Mutating a minibinder against a DUF305 protein

The target is a DUF305 domain-containing protein from Pseudoclavibacter.

Target sequence: MTTARGFDHDVYAGYLNAHLLASEAGLRAFKSAKATWAGSPHEQTMRLLIAHIAADRRDLASLIDQLGYHESFLKLWLTNAARVAGTFNPVNILRLRRRPSTQLELDTLTGMVRAKLSMWEALIAVQPRDPRLVLSGLRELEARAHTQIELIQSISRDSVEERFLEQDPRAGAGR

Starting binder sequence: SKLTPQQTEDRGYFLAAVLLGLADRIEDEDGDDEAMQALADRLRDAAASVLDWIEEFKEEHPQ

Folding the sequences together gives this model.
Amino acid sequence: MTTARGFDHDVYAGYLNAHLLASEAGLRAFKSAKATWAGSPHEQTMRLLIAHIAADRRDLASLIDQLGYHESFLKLWLTNAARVAGTFNPVNILRLRRRPSTQLELDTLTGMVRAKLSMWEALIAVQPRDPRLVLSGLRELEARAHTQIELIQSISRDSVEERFLEQDPRAGAGR
Amino acid sequence: SKLTPQQTEDRGYFLAAVLLGLADRIEDEDGDDEAMQALADRLRDAAASVLDWIEEFKEEHPQ
Repeated sequence: MTTARGFDHDVYAGYLNAHLLASEAGLRAFKSAKATWAGSPHEQTMRLLIAHIAADRRDLASLIDQLGYHESFLKLWLTNAARVAGTFNPVNILRLRRRPSTQLELDTLTGMVRAKLSMWEALIAVQPRDPRLVLSGLRELEARAHTQIELIQSISRDSVEERFLEQDPRAGAGR
Repeated sequence: SKLTPQQTEDRGYFLAAVLLGLADRIEDEDGDDEAMQALADRLRDAAASVLDWIEEFKEEHPQ
């Protein structure tokens, strides 16, 4: 952190609220992914992940409330729309053919959890300057995120052979 | 300075998640409004483009 005298509370609040917004999408993504694994041994792992992701989202929402950092939907929209505009000016070069696959789904879920892990690590780094943060709680959230990543990757490893075989019989399906 | 390939991927996934979260909020609050639903759809299209870009980026920078 590079502040000279104190926090930029607008930047801090915006950061946490962007992650809350991302976590809502993440929870929806995990719930959608559970359907992919319905009836398999991995369904229970997905249920566990969904429960943990929901708990993490609630913990983040509670922290934002405790800090008094709630942002209205309009402010969240404006803040994040500007980030999009700054990132996607060359949107046409980002327009690629989609290849929806089980592995792409799992990679996306992993990336969302890694983004959350980065937030917990940022809060741990800020904690010496913000006594409202409880370090032991942040360390637990950090450890949980690592566990979530490992669980997703275990599904990926276990499923690679089966996914590979299924794509061969369905050659030309356009996926 | 410069981002590592992993940092670039992580920022991409975060951006996609933010765009999807905005779309979700719009649909939850104003989804019956045709213009607001169209905005949510555009945000979901942008998120999909980000995810596609990440996959191409990963192929060019294997870990």

All structures and binding effects here are predictions from modelled interfaces, and none is measured.

Q: Round 1 brings Gly21Ala, Leu39Val and Glu55Arg to the binder. Gly21 grazes target Leu21 and Ala25, Leu39 grazes target Trp77, and Glu55 rests on target Leu104, near the like charge of Asp107. How does this look for binding?

A: Poor: predicted binding deteriorates, and the starting design remains the current lead. The variant has no dependable pose, so its contacts cannot explain the loss or single out a mutation.

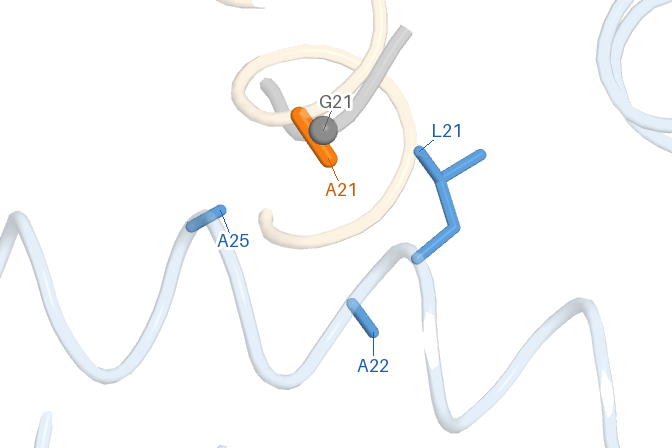
Gly21Ala beside target Leu21, Ala22 and Ala25, with the old side chain gray, the new one orange and target residues blue. Here and below, any dashes link polar atoms that lie close in one sampled model; the text counts only contacts that most of the models share.

Q: Round 2 tries Ala17Val, Val18Leu and Glu55Asp. Binder Ala17 sits against target Ala22 and Met112, Val18 against target Asn80, and Glu55 against target Leu104. How do these mutations alter the interaction?

A: The predicted interaction is greatly diminished, with no reliable placement. Branched valine suits a helix less well than alanine, and aspartate keeps the negative charge near target Asp107. Either could contribute.

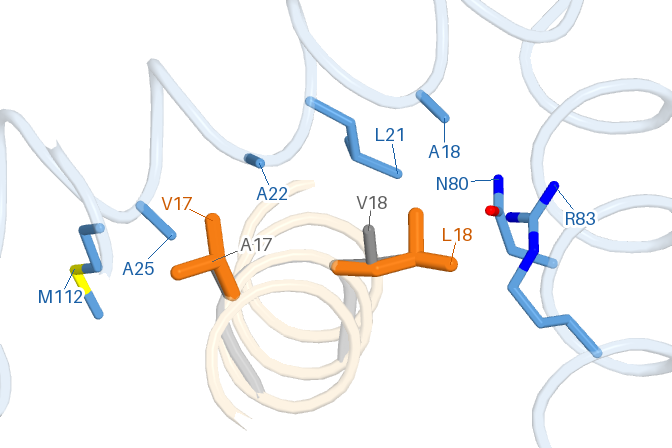
Ala17Val and Val18Leu laid onto the earlier pose, near target Ala22, Asn80 and Met112.

Q: Round 3 makes only Glu56Ala, in the binder's second helix, where the glutamate leans on target Leu96. Is it affinity-enhancing, affinity-reducing or neutral?

A: Strongly affinity-reducing, by prediction, and the pose becomes uncertain. Glutamate's carbon stem can cover a leucine that alanine may not reach, though its charge or a role within the binder could also matter.

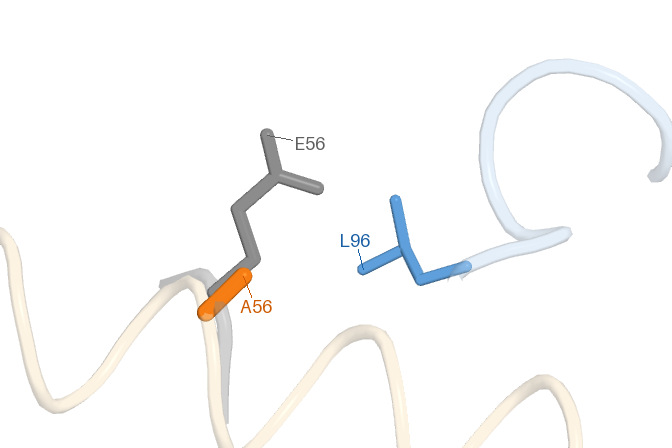
Glu56Ala laid onto the earlier pose, beside target Leu96.

Q: Round 4 tests Tyr13Arg in the binder's first helix. The tyrosine lies across target Asp107, Thr108 and Gly111. Does it cost us anything?

A: Yes, much of the predicted binding is lost, along with a trustworthy pose. Arginine could in principle pair with Asp107, but the patch probably favors a flat ring, which can settle close to the backbone at a glycine.

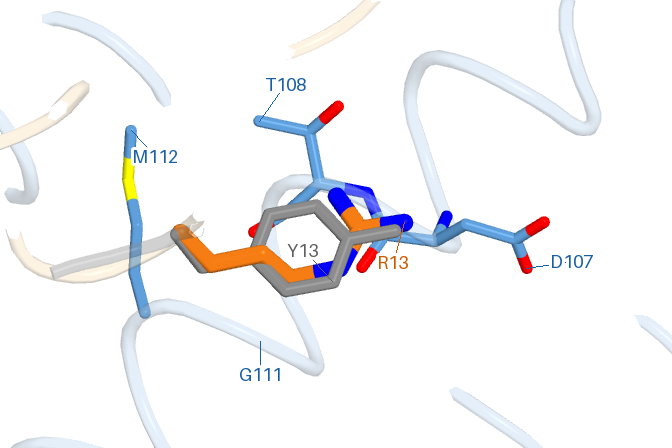
Tyr13Arg laid onto the earlier pose, by target Asp107, Thr108 and Gly111.

Q: Round 5 combines Leu20Ile, Glu56Tyr and Lys58Arg. Binder Leu20 brushes target Ala25 and Met112, Glu56 meets target Leu96, and Lys58 forms a salt bridge with target Asp107. What is the outlook for binding?

A: Very poor: computed binding falls sharply and no convincing pose emerges. Replacing Glu56 again accompanies a loss, but the other mutations could share the blame.

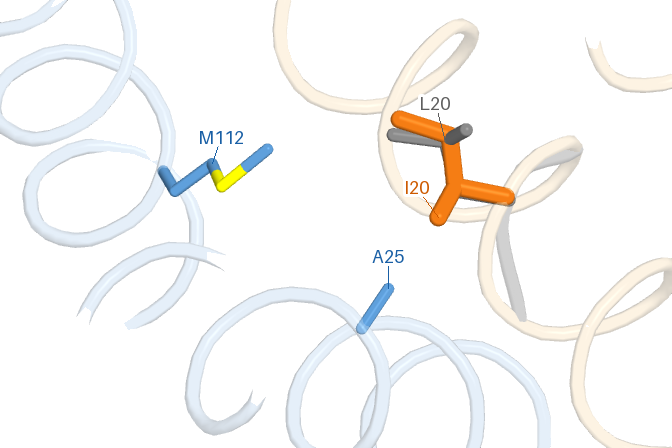
Leu20Ile laid onto the earlier pose, near target Ala25 and Met112.

Q: Round 6 introduces Asp10Trp, Gly21Trp and Leu22Trp. Binder Asp10 contacts target Arg114, Gly21 skims target Leu21 and Ala25, and Leu22 nestles against target Leu21 and Trp77. What happens to the interaction?

A: It is predicted to weaken greatly, and the binder cannot be placed reliably. So much added bulk may crowd the contact face, and Asp10Trp also removes a negative charge beside an arginine.

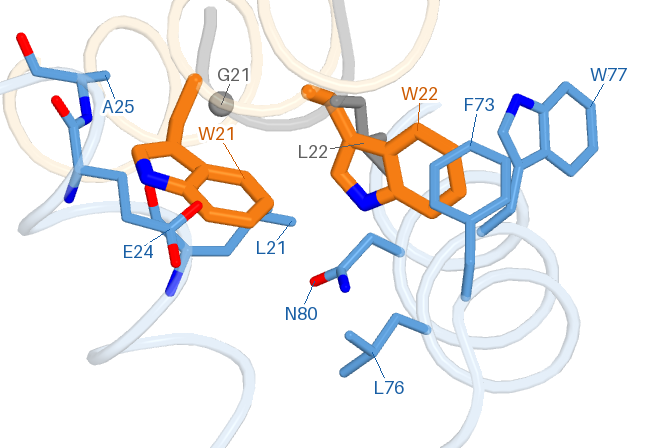
Leu22Trp and Gly21Trp laid onto the earlier pose, near target Leu21, Ala25 and Trp77.

Q: Round 7 makes Arg25Pro, Asp45Met and Trp53Phe. Binder Arg25 lies against target Leu21 and Phe73 and pairs with target Glu24, while Asp45 and Trp53 have no lasting target contact. How would you classify the variant?

A: Strongly affinity-reducing in the model, with no settled pose. Proline is a natural suspect, since it disrupts helices and cannot form the salt bridge, but it is not tested alone.

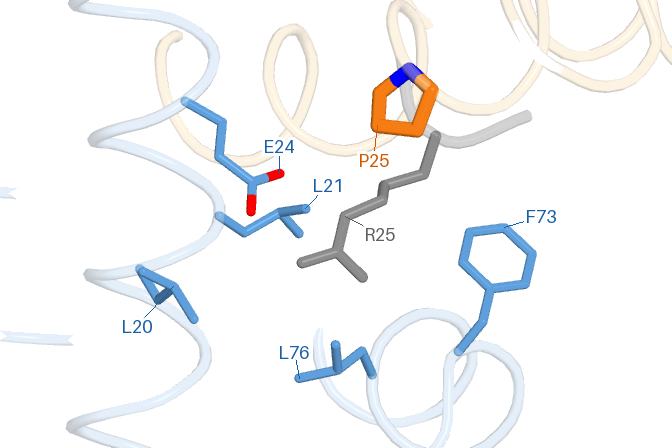
Arg25Pro laid onto the earlier pose, near target Leu21, Glu24 and Phe73.

Q: Round 8 tries Leu15Phe, Leu20Trp and Ile26Glu. Binder Leu15 rests on target Val84 and Phe88, Leu20 just reaches target Ala25 and Met112, and Ile26 meets target Phe73. Is there a cost in binding?

A: Yes, a large predicted loss, and the pose is unresolved. The bigger rings may not fit, and glutamate is an unlikely partner for a phenylalanine.

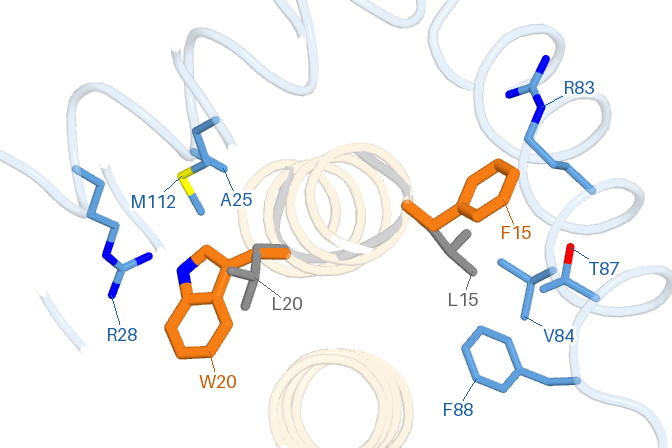
Leu20Trp and Leu15Phe laid onto the earlier pose, near target Ala25, Val84, Phe88 and Met112.

Q: Round 9 makes only Asp24Gly, in the binder's first helix. The aspartate presses against target Arg28 and forms a salt bridge with it. How does this look for binding?

A: Very promising: predicted binding improves greatly, and this becomes the current lead. Gly24 makes only faint contact with Arg28, so the contacts do not explain the gain. Perhaps removing the side chain lets the helix sit more comfortably, or relieves repulsion from nearby target Glu24.

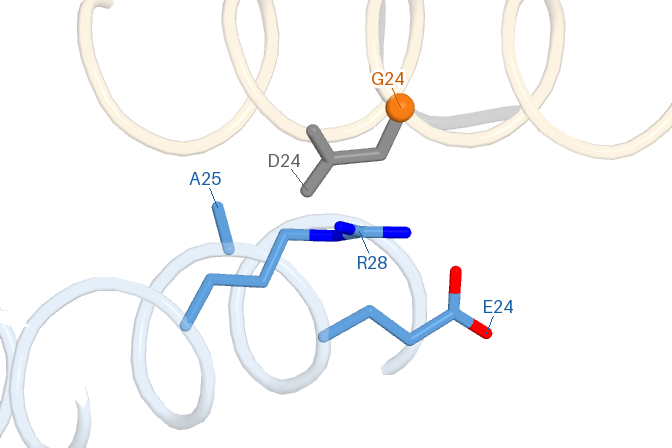
Asp24Gly beside target Glu24, Ala25 and Arg28.

Q: Round 10 adds Ala17Met, Gly21Ala and Glu55Gln to the current lead. Binder Ala17 touches target Ala22 and Met112, Gly21 grazes target Leu21 and Ala25, and Glu55 lies on target Arg98 and Leu104, close to Asp107. How is the interaction altered?

A: The predicted interaction is enhanced, and the current lead takes on all three mutations. Met17 keeps alanine's partners, Ala21 now sits firmly on target Leu21, and Gln55 keeps Leu104 without the charge clash, though it gives up Arg98. Elsewhere, binder Val18 picks up target Trp77 and Leu43 picks up target Ala81, while Tyr13, Phe14 and Arg25 lose target Asp107, Ala115 and Phe73, respectively.

Fuller nonpolar packing and less repulsion are plausible reasons, but credit cannot be divided. Gly21Ala also appears in the round 1 loss, so its company or background evidently matters.

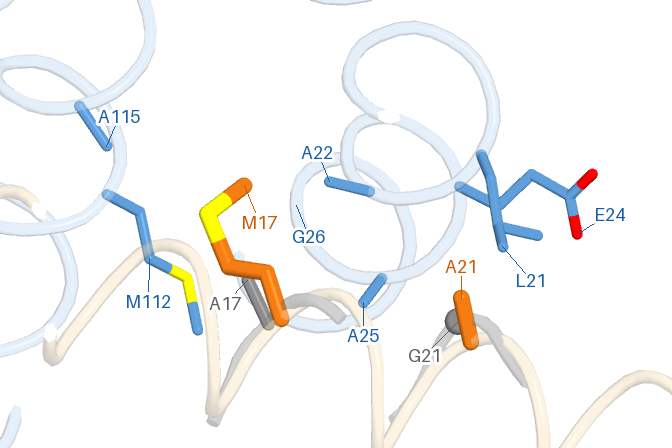
Ala17Met and Gly21Ala near target Leu21, Ala22, Ala25 and Met112.

Q: Round 11 tests Leu22Met, Arg25Lys and Arg42Gln. Binder Leu22 contacts target Leu21, Trp77 and Leu78. Arg25 lies on target Leu21 and forms a salt bridge with target Glu24, and Arg42 brushes target Ala85 and Gly86. Does affinity rise, fall or hold?

A: Predicted affinity falls steeply, so the current lead stands. Met22 touches target Trp77 and Ala81, Lys25 keeps the salt bridge, and Gln42 has no stable partner. Neither Met22 nor Lys25 covers target Leu21, and binder Asp28 now sits near the like charge of target Glu24. These changes may outweigh a regained salt bridge between binder Lys58 and target Asp107.

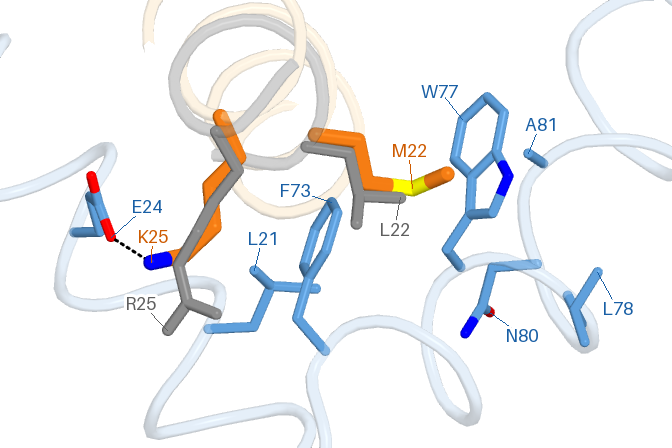
Leu22Met and Arg25Lys near target Leu21, Glu24, Trp77 and Ala81.

Q: Round 12 brings Gln6Met, Leu20Ile and Ile26Met. Binder Gln6 rests on target Arg114, Leu20 skims target Ala25 and Met112, and Ile26 now meets target Leu78. Do we give up any binding?

A: Yes, a great deal by prediction, and no dependable pose remains. Nothing in the contacts explains it, although Leu20Ile is shared with the round 5 loss.

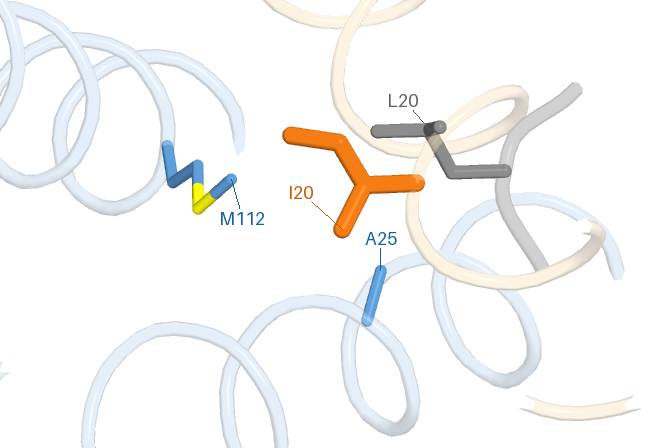
Leu20Ile beside target Ala25 and Met112.

Q: Round 13 combines Tyr13Asn, Leu15Gln and Leu20Ile. Binder Tyr13 covers target Thr108 and Gly111, Leu15 grazes target Phe88, and Leu20 lightly touches target Ala25 and Met112. What are the prospects for binding?

A: Very poor: modelled binding drops sharply and the placement is uncertain. Losing the ring at position 13 fits round 4, though the other mutations may contribute.

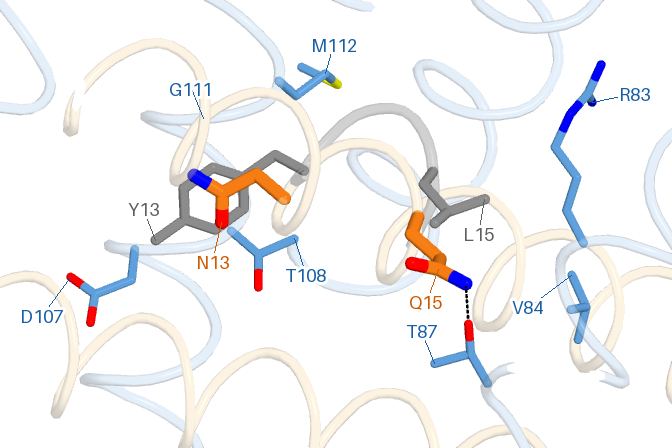
Tyr13Asn and Leu15Gln near target Val84, Thr108 and Gly111.

Q: Round 14 makes Met17Gln, Leu43Glu and Asp45Gln. Binder Met17 sits against target Ala22 and Met112, Leu43 against target Ala81, and Asp45 just reaches target Leu96. How does the interaction respond?

A: It is greatly diminished in the prediction, with no reliable pose. Putting polar groups at positions 17 and 43 probably spoils contacts with nonpolar target residues that offer their side chains little hydrogen bonding.

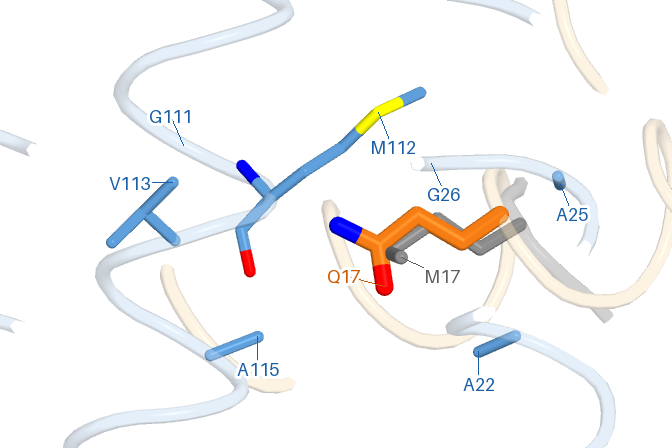
Met17Gln near target Ala22 and Met112.

Q: Round 15 tries Ala16Met, Asp45Asn and Ser49Gly. Binder Ala16 has no persistent target contact, Asp45 brushes target Leu96, and Ser49 lies on target Phe88. Which affinity class does this fall into?

A: Affinity-enhancing, as computed, and all three mutations join the current lead. Met16 reaches target Thr108 and Met112, Asn45 settles on target Ile93, and Gly49 grazes that same loop residue. The longer methionine plausibly fills unused space, and neutral asparagine may suit an isoleucine better than aspartate does. None is tested alone.

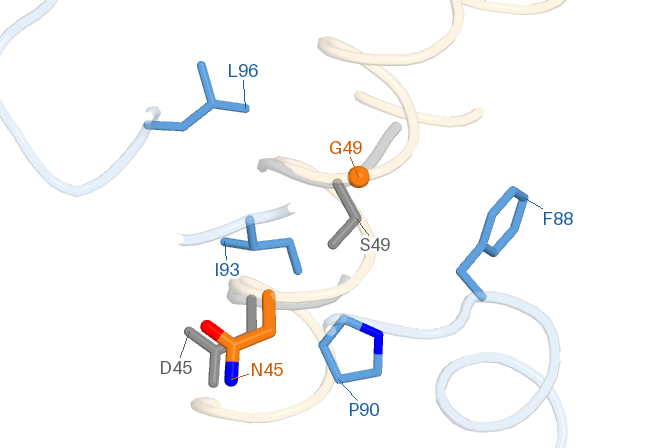
Asp45Asn and Ser49Gly near target Phe88, Ile93 and Leu96.

Q: Round 16 makes only Ala21Met, where the binder's alanine sits on target Leu21. Does it cost us binding?

A: Yes, predicted binding drops greatly, the pose becomes uncertain, and the mutation is discarded. Together with the tryptophan in round 6, this suggests little room at binder position 21.

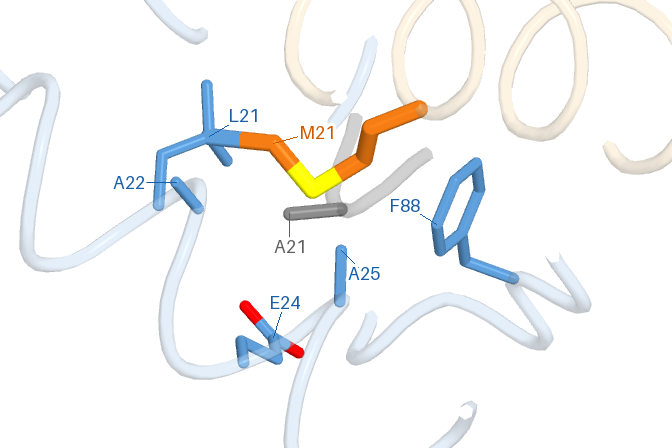
Ala21Met beside target Leu21, Ala22 and Ala25.

The best design is the round 15 lead, carrying Ala16Met, Ala17Met, Gly21Ala, Asp24Gly, Asp45Asn, Ser49Gly and Glu55Gln. It has a confidently modelled interface and is predicted to bind far better than the start.

Final binder sequence: SKLTPQQTEDRGYFLMMVLLALAGRIEDEDGDDEAMQALADRLRNAAAGVLDWIQEFKEEHPQ

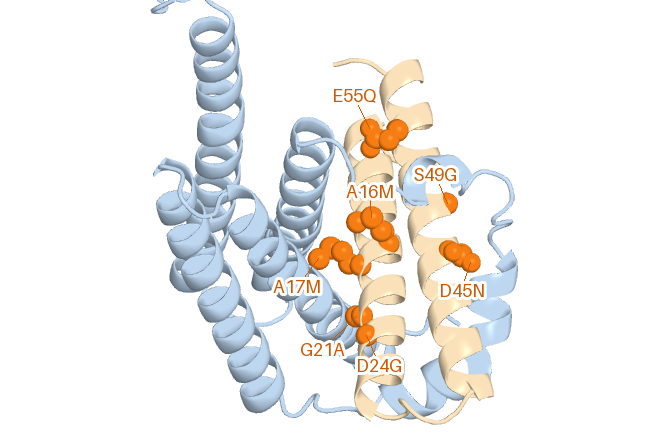
The final complex, with the target pale blue, the binder pale orange and mutated side chains as orange spheres.

The predictions favor a largely nonpolar face on the binder's first helix. That means aromatic Tyr13 over target Thr108 and Gly111, Phe14 against target Ala18, His19 and Ala22, methionines at 16 and 17 reaching target Met112, and Val18 and Leu22 on target Trp77. Binder position 21 appears to need a small residue, and glycine at 24 gives the clearest single gain. Around this face, binder Asp10, Arg25, Asp28 and Asp52 form salt bridges with target Arg114, Glu24, Arg28 and Arg95, respectively.

On the second helix, the favored design sets binder Leu39 and Leu43 on target Ala82 and Ala81, Ala46 and Val50 on target Phe88, and neutral Asn45 and Gln55 on target Ile93 and Leu104. Glu56 seems worth keeping, although it makes no clear contact in the final model.

The predictions argue against bulk at binder position 21, losing the ring at 13, and restoring Asp24 just for its salt bridge. More tentatively, since these mutations only come in groups, they disfavor replacing Leu20, putting proline in the first helix, uncovering target Leu21, and placing polar side chains at 17 or 43.